# Editing a minibinder against an Anaerovibrio metallo-endopeptidase

The target was an ImmA/IrrE family metallo-endopeptidase from Anaerovibrio.

Target sequence: MPMNNTAIRQYVQELIEKHNTCSPFQLAELCGIQLVYAPIKSLQGYYIKSSRIKIIVISTEADDAHLGYICAHELGHALLHDKINMHYLTTKSYFPAGRYEREADVFATELMLAGSMEAGCHYEDFSIYDFMRSNGIPEKVAEALSTYHTNL

Starting binder sequence: MSEEDREYIKKFLKLLKKELERASKEGISEEELEEIIKKYAKKMLKALGSDDPEILKEFVDILWELGKDIYEYNKKKRKR

All structures, and all verdicts on whether an edit helped, harmed or preserved binding, were computed rather than measured.

## 1. p.Glu58Thr

The edit p.Glu58Thr, in the binder's third helix, lowered predicted affinity relative to the starting sequence. Glu58 had rested against target Ser50 and hydrogen-bonded to both the backbone and side chain of target Ser51. Threonine is shorter, uncharged and less comfortable in a helix, so it may have been unable to serve that loop. The mutant could not be placed reliably on the target.

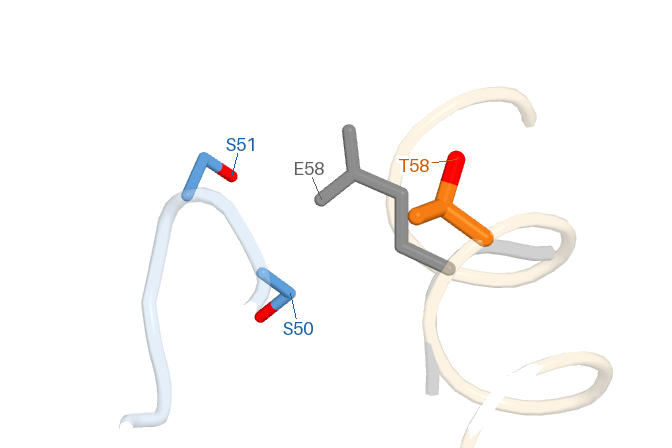
The p.Glu58Thr mutant is laid onto the parent's pose, with the old side chain gray, the new one orange, and target Ser50 and Ser51 blue. In every panel, a dashed line is a polar contact in that particular model; a bond that most other predictions lack is treated as absent in the text.

## 2. p.Glu58Gln

With p.Glu58Gln, the binder scored below the parent sequence. Glutamine has nearly the shape of glutamate and could in principle still reach target Ser51, yet no dependable binding mode emerged. That suggested a role for the carboxylate itself, which is a stronger hydrogen-bond acceptor than a neutral amide.

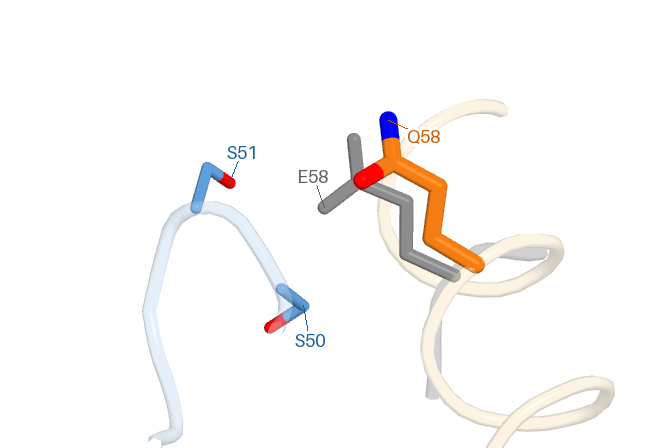
Binder p.Glu58Gln is overlaid on the parent's pose beside target Ser50 and Ser51.

## 3. p.Lys10Arg and p.Ile70Gln

The mutant combining p.Lys10Arg and p.Ile70Gln underperformed in silico. In the parent, Lys10 on the first helix had only grazed target Glu29 and Gln34, while Ile70 on the third had sat against target Ala38. Arginine kept the positive charge, whereas glutamine put a polar group at a small hydrophobic contact. The latter was a plausible cost, but the mutant's placement was uncertain and neither edit was tried alone.

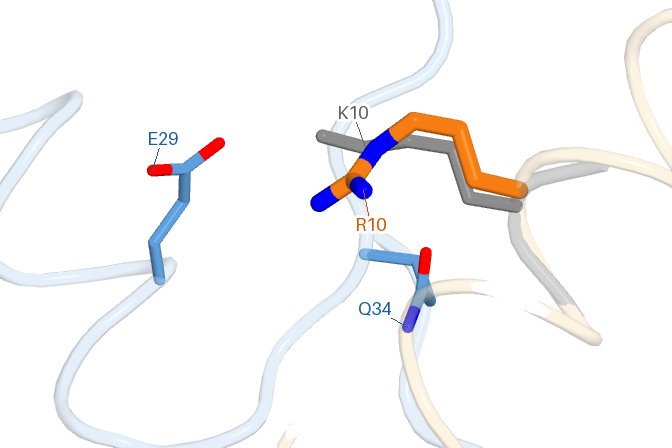
Target Glu29 and Gln34 are drawn with binder p.Lys10Arg, superposed on the parent's pose.

## 4. p.Glu58Asn and p.Leu66Val

Predicted affinity was lower with p.Glu58Asn and p.Leu66Val, both in the third helix. Asparagine removed charge and length from the side chain that had bonded to target Ser51. Valine shortened the one that had lain against Val36 and Val57 on the target's strands. Either could have left a gap, although the modelled complex was too uncertain to show one.

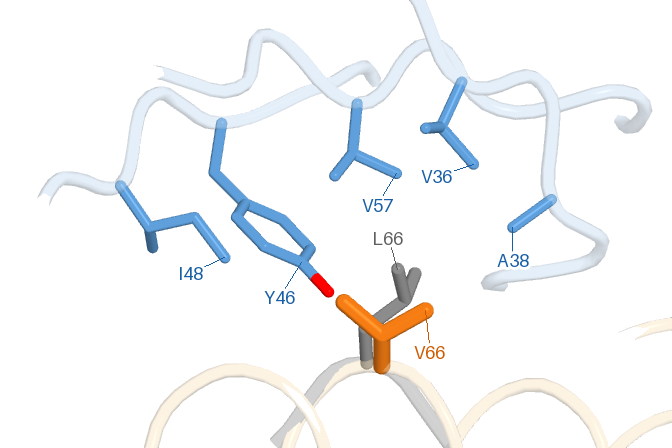
Binder p.Leu66Val is set on the parent's pose among target Val36, Ala38, Tyr46, Ile48 and Val57.

## 5. p.Lys10Met and p.Ile70Val

By the model, p.Lys10Met with p.Ile70Val made the design less likely to bind. Methionine took away a positive charge near target Glu29, and valine trimmed the side chain that had touched target Ala38. Weaker electrostatic attraction and looser packing were both possible explanations, with no trustworthy structure to decide between them.

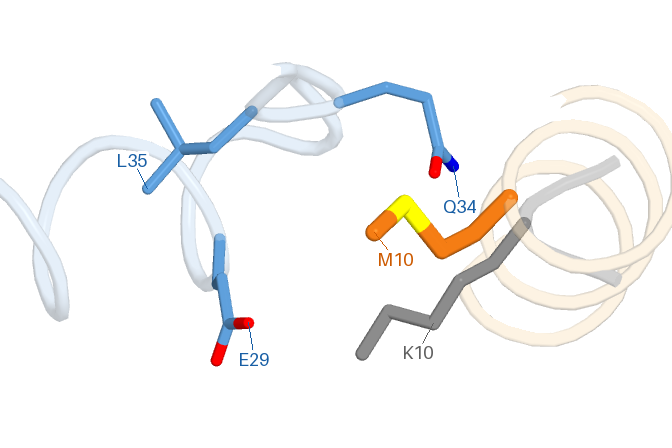
An overlay on the parent's pose shows binder p.Lys10Met with target Glu29, Gln34 and Leu35.

## 6. p.Arg6Tyr and p.Ile62Glu

Together, p.Arg6Tyr and p.Ile62Glu scored below the parent sequence. Arg6, in the binder's first helix, had touched target Gly32 and made a backbone hydrogen bond to target Gln34. Ile62, in the third, had nestled against target Ile48, Lys49 and Ser50. A carboxylate on that partly hydrophobic surface may have been costly to strip of water. However, the mutant had no convincing docked arrangement, and a contribution from the tyrosine could not be excluded.

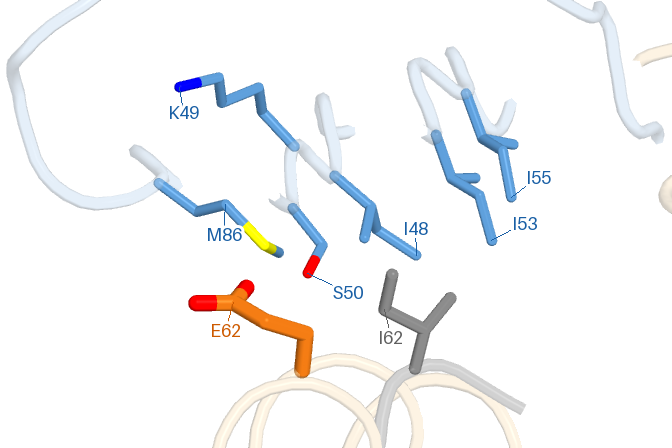
Binder p.Ile62Glu appears with target Ile48, Lys49, Ser50, Ile53 and Ile55.

## 7. p.Glu58Ser and p.Glu65Asp

The pair p.Glu58Ser and p.Glu65Asp underperformed the parent sequence in silico. Both shortened side chains on the third helix, and the binding geometry was left unresolved. Binder Glu65 had only skimmed target Tyr46 and Ile48, whereas Glu58 had bonded directly to target Ser51. Given the earlier single edits at position 58, the serine seemed the likelier cause.

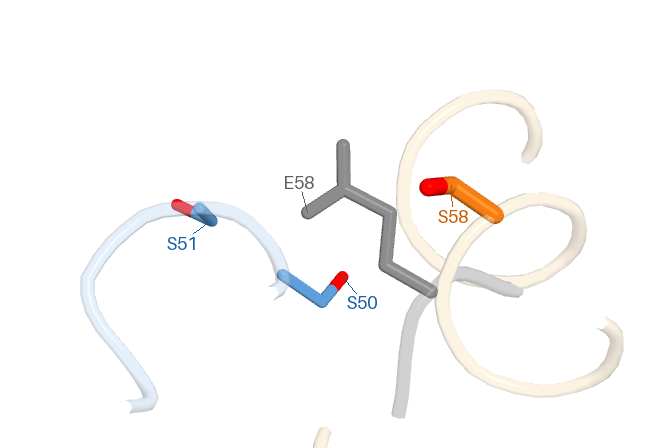
Target Ser50 and Ser51 are shown next to binder p.Glu58Ser.

## 8. p.Phe59His and p.Asp69Asn

Introducing p.Phe59His and p.Asp69Asn into the third helix reduced predicted affinity. Phe59 had leaned on target Arg52 and Ile53, while Asp69 had touched target Ile40 and hydrogen-bonded to target Tyr46. Histidine offers a smaller, more polar ring, and asparagine is a weaker acceptor than aspartate. Either contact might therefore have suffered, but the mutant was not docked with any certainty.

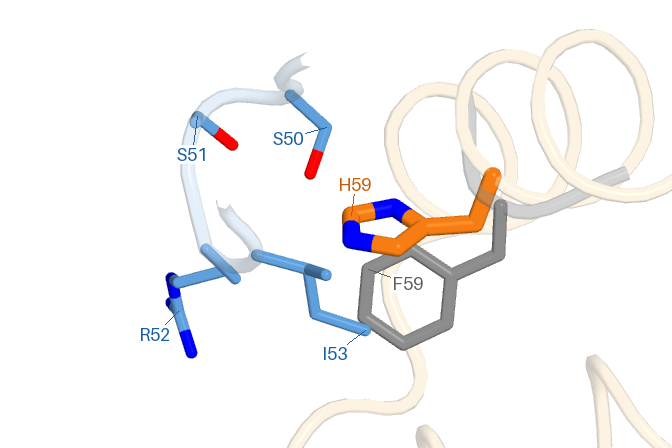
Binder p.Phe59His is placed on the parent's pose near target Ser50, Ser51, Arg52 and Ile53.

## 9. p.Leu48Ile and p.Glu65Gln

The mutant carrying p.Leu48Ile and p.Glu65Gln scored above the parent sequence and replaced it. In the binder's second helix, Leu48 had pressed against target Arg52, which the isoleucine only brushed. Binder Gln65 stayed in marginal contact with target Tyr46 and Ile48, as the glutamate had been. Elsewhere, binder Ile70 picked up a contact with target Pro39. The contacts at the edited positions did not explain the gain, and neither edit could be credited separately.

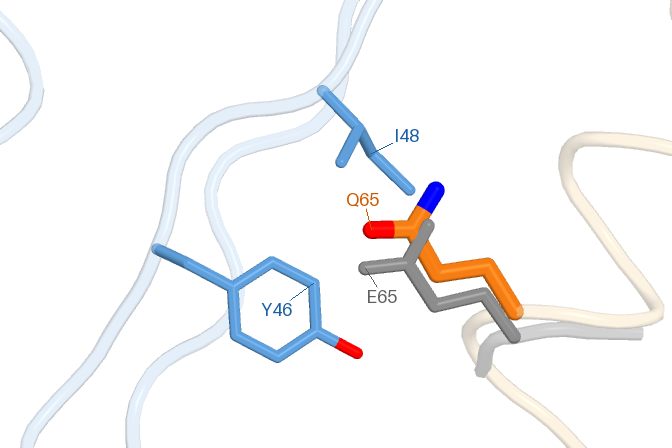
Binder p.Glu65Gln is shown with target Tyr46 and Ile48.

## 10. p.Leu13Arg and p.Glu58Asp

Predicted affinity fell far below that of the new parent sequence with p.Leu13Arg and p.Glu58Asp. Leu13, on the first helix, had made a hydrophobic contact with target Ile55, an unpromising neighbor for a charged guanidinium group. Aspartate kept the charge at binder position 58 but had less reach toward target Ser51. Both edits may have contributed, and no reliable complex was obtained.

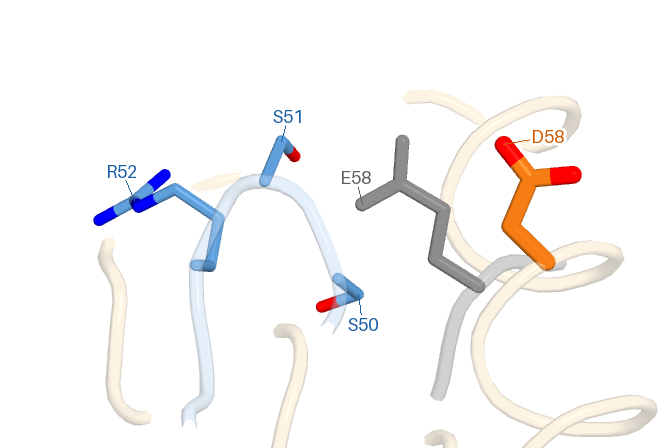
Binder p.Glu58Asp is superposed on the parent's pose by target Ser50, Ser51 and Arg52.

## 11. p.Arg6Gln and p.Lys77Glu

With p.Arg6Gln and p.Lys77Glu, the mutant outperformed the parent sequence in silico, and both edits were carried forward. Gln6 kept the backbone hydrogen bond to target Gln34 and also bonded to that residue's side chain. In addition, it lay against target Gly32 and hydrogen-bonded to its backbone. Binder position 77, in the third helix, had no lasting target contact before or after.

Elsewhere, binder Met1 reached target Arg52, and binder Ile62 exchanged target Ser50 for target Ile55. The closer polar fit of Gln6 was the most visible explanation, though the charge reversal at position 77 could have acted at a distance.

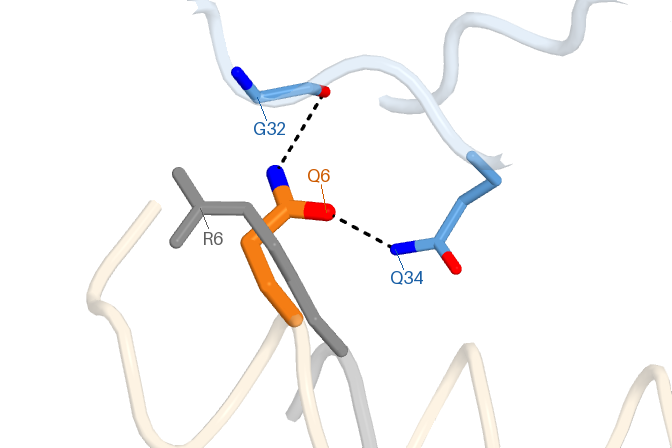
Target Gly32 and Gln34 are drawn beside binder p.Arg6Gln.

## 12. p.Glu21Asp and p.Leu66Tyr

The combination of p.Glu21Asp and p.Leu66Tyr was less likely to bind, by the model. On the first helix, Asp21 lost the glutamate's faint touch on target Pro39. Binder Tyr66 kept the leucine's contacts with target Val36 and Val57, added target Ala38, and hydrogen-bonded to the backbone of target Tyr37.

Meanwhile, binder Lys17 lost its own bond to that backbone, binder Ile70 left target Ala38, and binder Tyr73 lost its hydrogen bond to target Glu61. The larger ring seemed to have gained its contacts by displacing its neighbors, which is why one residue's contacts can be a poor guide to the whole interface.

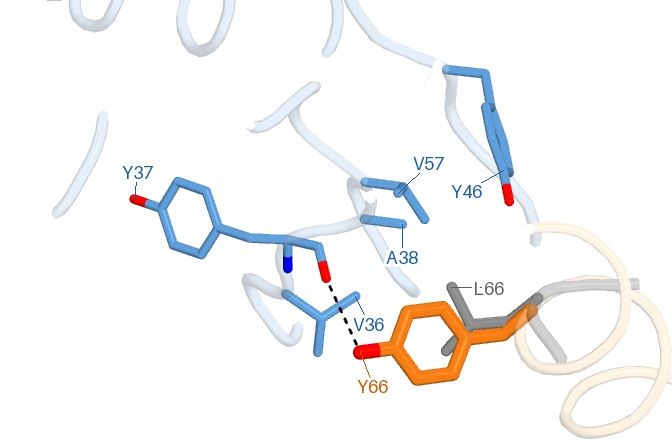
Binder p.Leu66Tyr is shown among target Val36, Tyr37, Ala38, Tyr46 and Val57.

## 13. p.Leu13Lys

On its own, p.Leu13Lys scored far below the parent sequence. Leu13 had been tucked against target Gln34, Val36 and Ile55, and with lysine there the binder found no well-defined position. The likely cost was a charged amine on a largely hydrophobic patch of strand. This also suggested that arginine at the same position could have caused much of the drop in mutant 10.

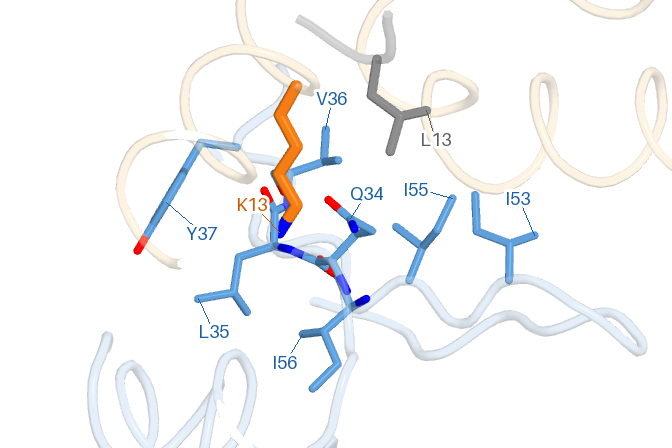
Binder p.Leu13Lys is laid over the parent's pose, with target residues including Gln34, Val36, Ile53 and Ile55.

## 14. p.Met44Pro and p.Tyr73Glu

Predicted affinity was much lower after p.Met44Pro and p.Tyr73Glu. Met44 had made only glancing contact with target Ile53, but proline lacks a backbone NH and may have disrupted the binder's second helix. Tyr73, on the third, had covered target Pro39, Ile40, Lys41 and Glu61, hydrogen-bonding to the last. Glutamate removed that broad ring and could have been repelled by target Glu61. With paired edits and no credible docking, the two effects could not be separated.

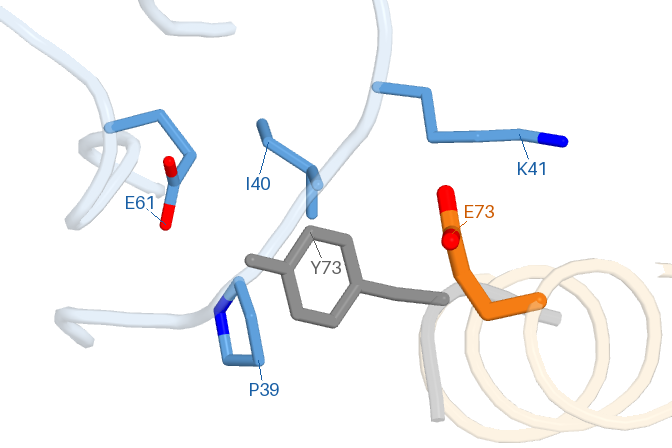
Target Pro39, Ile40, Lys41 and Glu61 accompany binder p.Tyr73Glu, overlaid on the parent's pose.

## 15. p.Leu13His and p.Ile62Ala

The mutant with p.Leu13His and p.Ile62Ala underperformed by a wide margin in silico. Histidine put a polar ring where leucine had met target Gln34, Val36 and Ile55. Alanine removed most of a side chain that had touched target Ile48, Lys49, Ile53 and Ile55. The resulting complex was too uncertain to interpret. Histidine fitted the pattern of poorly tolerated polar residues at position 13, but this mutant could not establish what the alanine did.

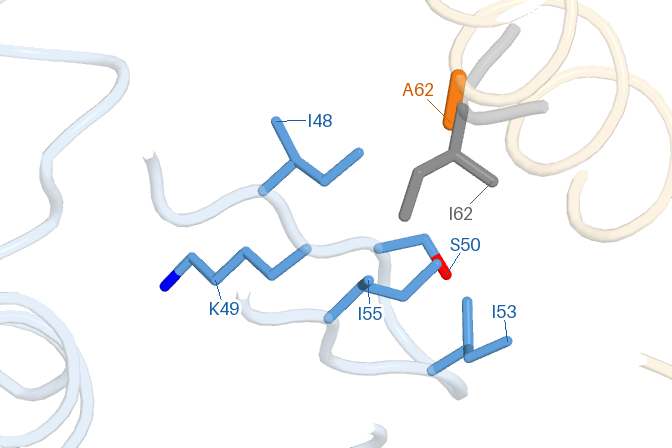
Binder p.Ile62Ala is mapped onto the parent's pose with target Ile48, Lys49, Ser50, Ile53 and Ile55.

## 16. p.Glu58Gln

Tried on the current parent sequence, p.Glu58Gln made the design far less likely to bind, by the model. Gln58 nevertheless retained the contact with target Ser50 and the hydrogen bonds to the backbone and side chain of target Ser51. The only listed change was that binder Asp69 no longer lay against target Tyr46, which hardly accounted for so large a drop. As in mutant 2, the charge may have mattered, through stronger hydrogen bonds or attraction to nearby target Arg52.

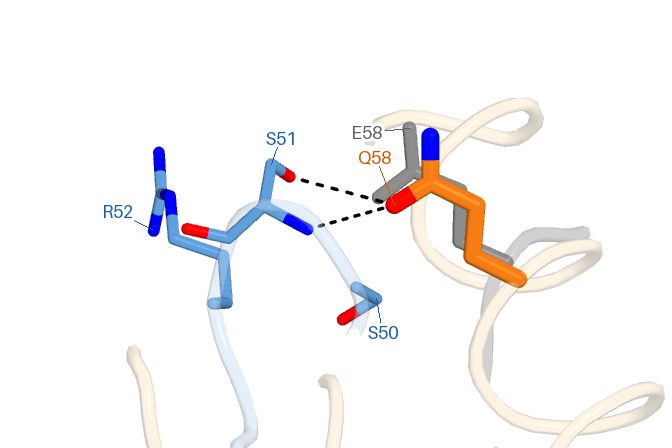
Binder p.Glu58Gln appears beside target Ser50, Ser51 and Arg52.

## 17. p.Gln6Phe

The single edit p.Gln6Phe raised predicted affinity and was kept. Phenylalanine gave up the glutamine's side-chain hydrogen bonds to target Gly32 and Gln34, while the backbone bond to Gln34 survived. Its ring spread across target Glu29, Gly32, Ile33 and Gln34, and binder Met1 lost touch with target Arg52.

Broad packing apparently outweighed the polar bonds, which often gain little where water competes for them. The similar tyrosine in mutant 6 had come with p.Ile62Glu, so that result had not ruled out an aromatic residue here.

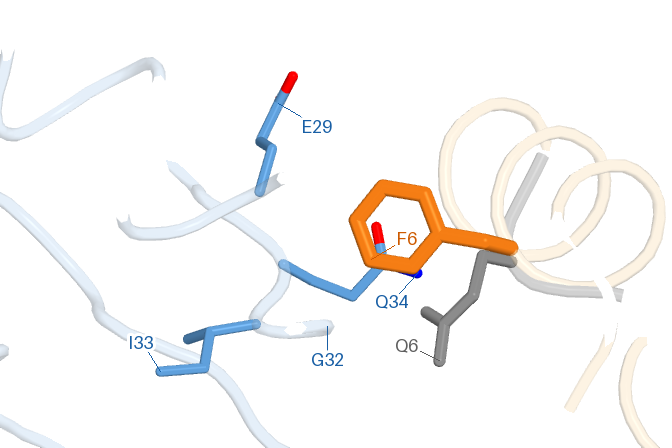
Binder p.Gln6Phe is drawn with target Glu29, Gly32, Ile33 and Gln34.

## 18. p.Ser50Asp and p.Ile62Ala

Combining p.Ser50Asp with p.Ile62Ala gave a mutant that scored above the parent sequence and took its place. Binder Ser50, in the loop between the second and third helices, had made no persistent target contact, whereas Asp50 hydrogen-bonded to target Ser51. Ala62 surrendered the isoleucine's packing and merely grazed target Ile48.

The surrounding contacts shifted too. Binder Met1 returned to target Arg52, binder Leu45 met target Ile53, and binder Ile48 formed a backbone hydrogen bond to target Arg52. Binder Ile55 left that arginine, and binder Glu58 lost its contact with target Ser50 and its bond to the backbone of target Ser51. The target loop may have settled toward the binder's second helix, helped by the new carboxylate, the room left by alanine, or both. Alanine's acceptability here also pointed toward histidine as the main problem in mutant 15.

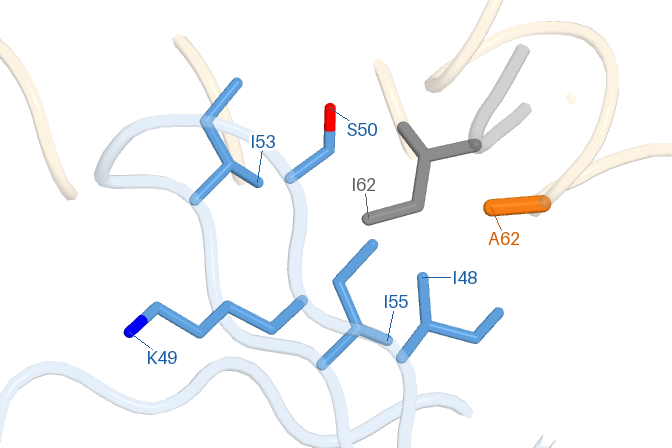
Target Ile48, Lys49, Ser50, Ile53 and Ile55 are shown around binder p.Ile62Ala.

## 19. p.Lys18Ile and p.Leu66Phe

The edits p.Lys18Ile and p.Leu66Phe together underperformed in silico. Position 18, on the first helix, had no stable target contact with either residue. Leu66 had touched target Val57 and made a backbone hydrogen bond to target Tyr46. Phenylalanine reached target Val36 and Ala38 as well as Val57, but that bond disappeared. As with tyrosine, a ring may have been too bulky here, although neither aromatic edit was tested alone.

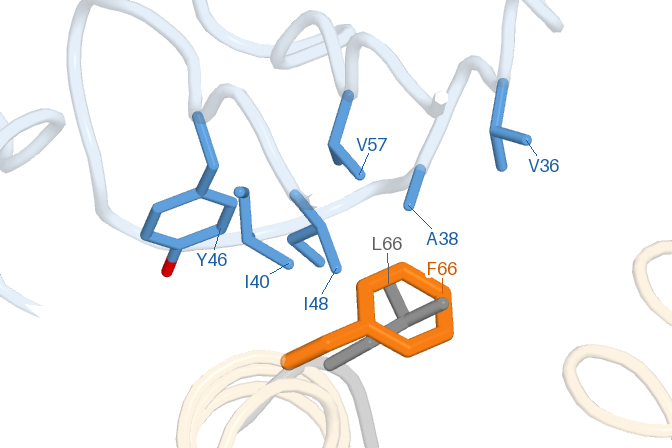
Binder p.Leu66Phe is shown with target Val36, Ala38, Ile40, Tyr46, Ile48 and Val57.

## The resulting design

Mutant 18 was the best overall, with a confidently modelled interface and a predicted affinity far higher than that of the start. Relative to the starting sequence, it carried p.Arg6Phe, p.Leu48Ile, p.Ser50Asp, p.Ile62Ala, p.Glu65Gln and p.Lys77Glu.

Final binder sequence: MSEEDFEYIKKFLKLLKKELERASKEGISEEELEEIIKKYAKKMLKAIGDDDPEILKEFVDALWQLGKDIYEYNKKERKR

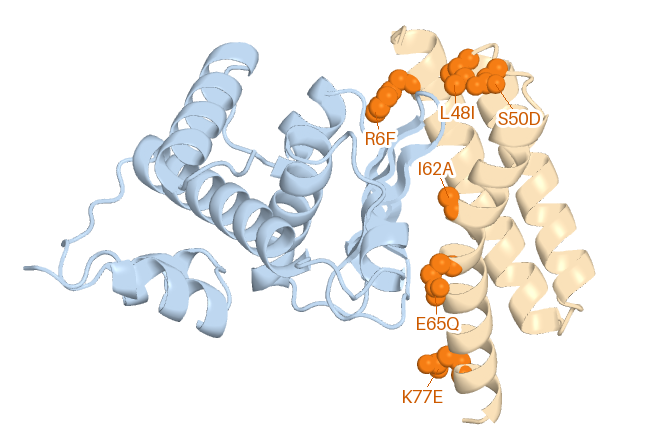
The whole final complex is shown with the target pale blue, the binder pale orange, and side chains that differ from the start as orange spheres.

## What this target wanted from a binder

Along the target's strands, the predictions favored hydrophobic side chains of moderate size. Binder Leu13 covered target Gln34, Val36 and Ile55, and binder Leu66 met target Val57, while binder Ile9, Leu45, Ile48 and Phe59 gathered around target Ile53. At binder position 6 they favored phenylalanine across target Glu29 and Gly32 to Gln34, the only gain traced to a single edit.

Around that core, the preferred design paired binder Lys10 with target Glu29 and binder Glu72 with target Lys41 in salt bridges. Binder Lys17 bonded to the backbone of target Tyr37, and binder Asp69 and Tyr73 rested on target Ile40 and Pro39, respectively. Near target Ser51 and Arg52, the predictions favored acidic binder residues, Asp50 and Glu58. Every mutant replacing Glu58 fared worse, although it was no longer a main contact in the final complex and was not retested there.

The predictions argued most clearly against a charged or polar residue at binder position 13 and against neutralizing Glu58. On the weaker evidence of paired edits, they also disfavored valine or aromatic rings at 66, histidine at 59, glutamate at 62 or 73, and proline within the second helix.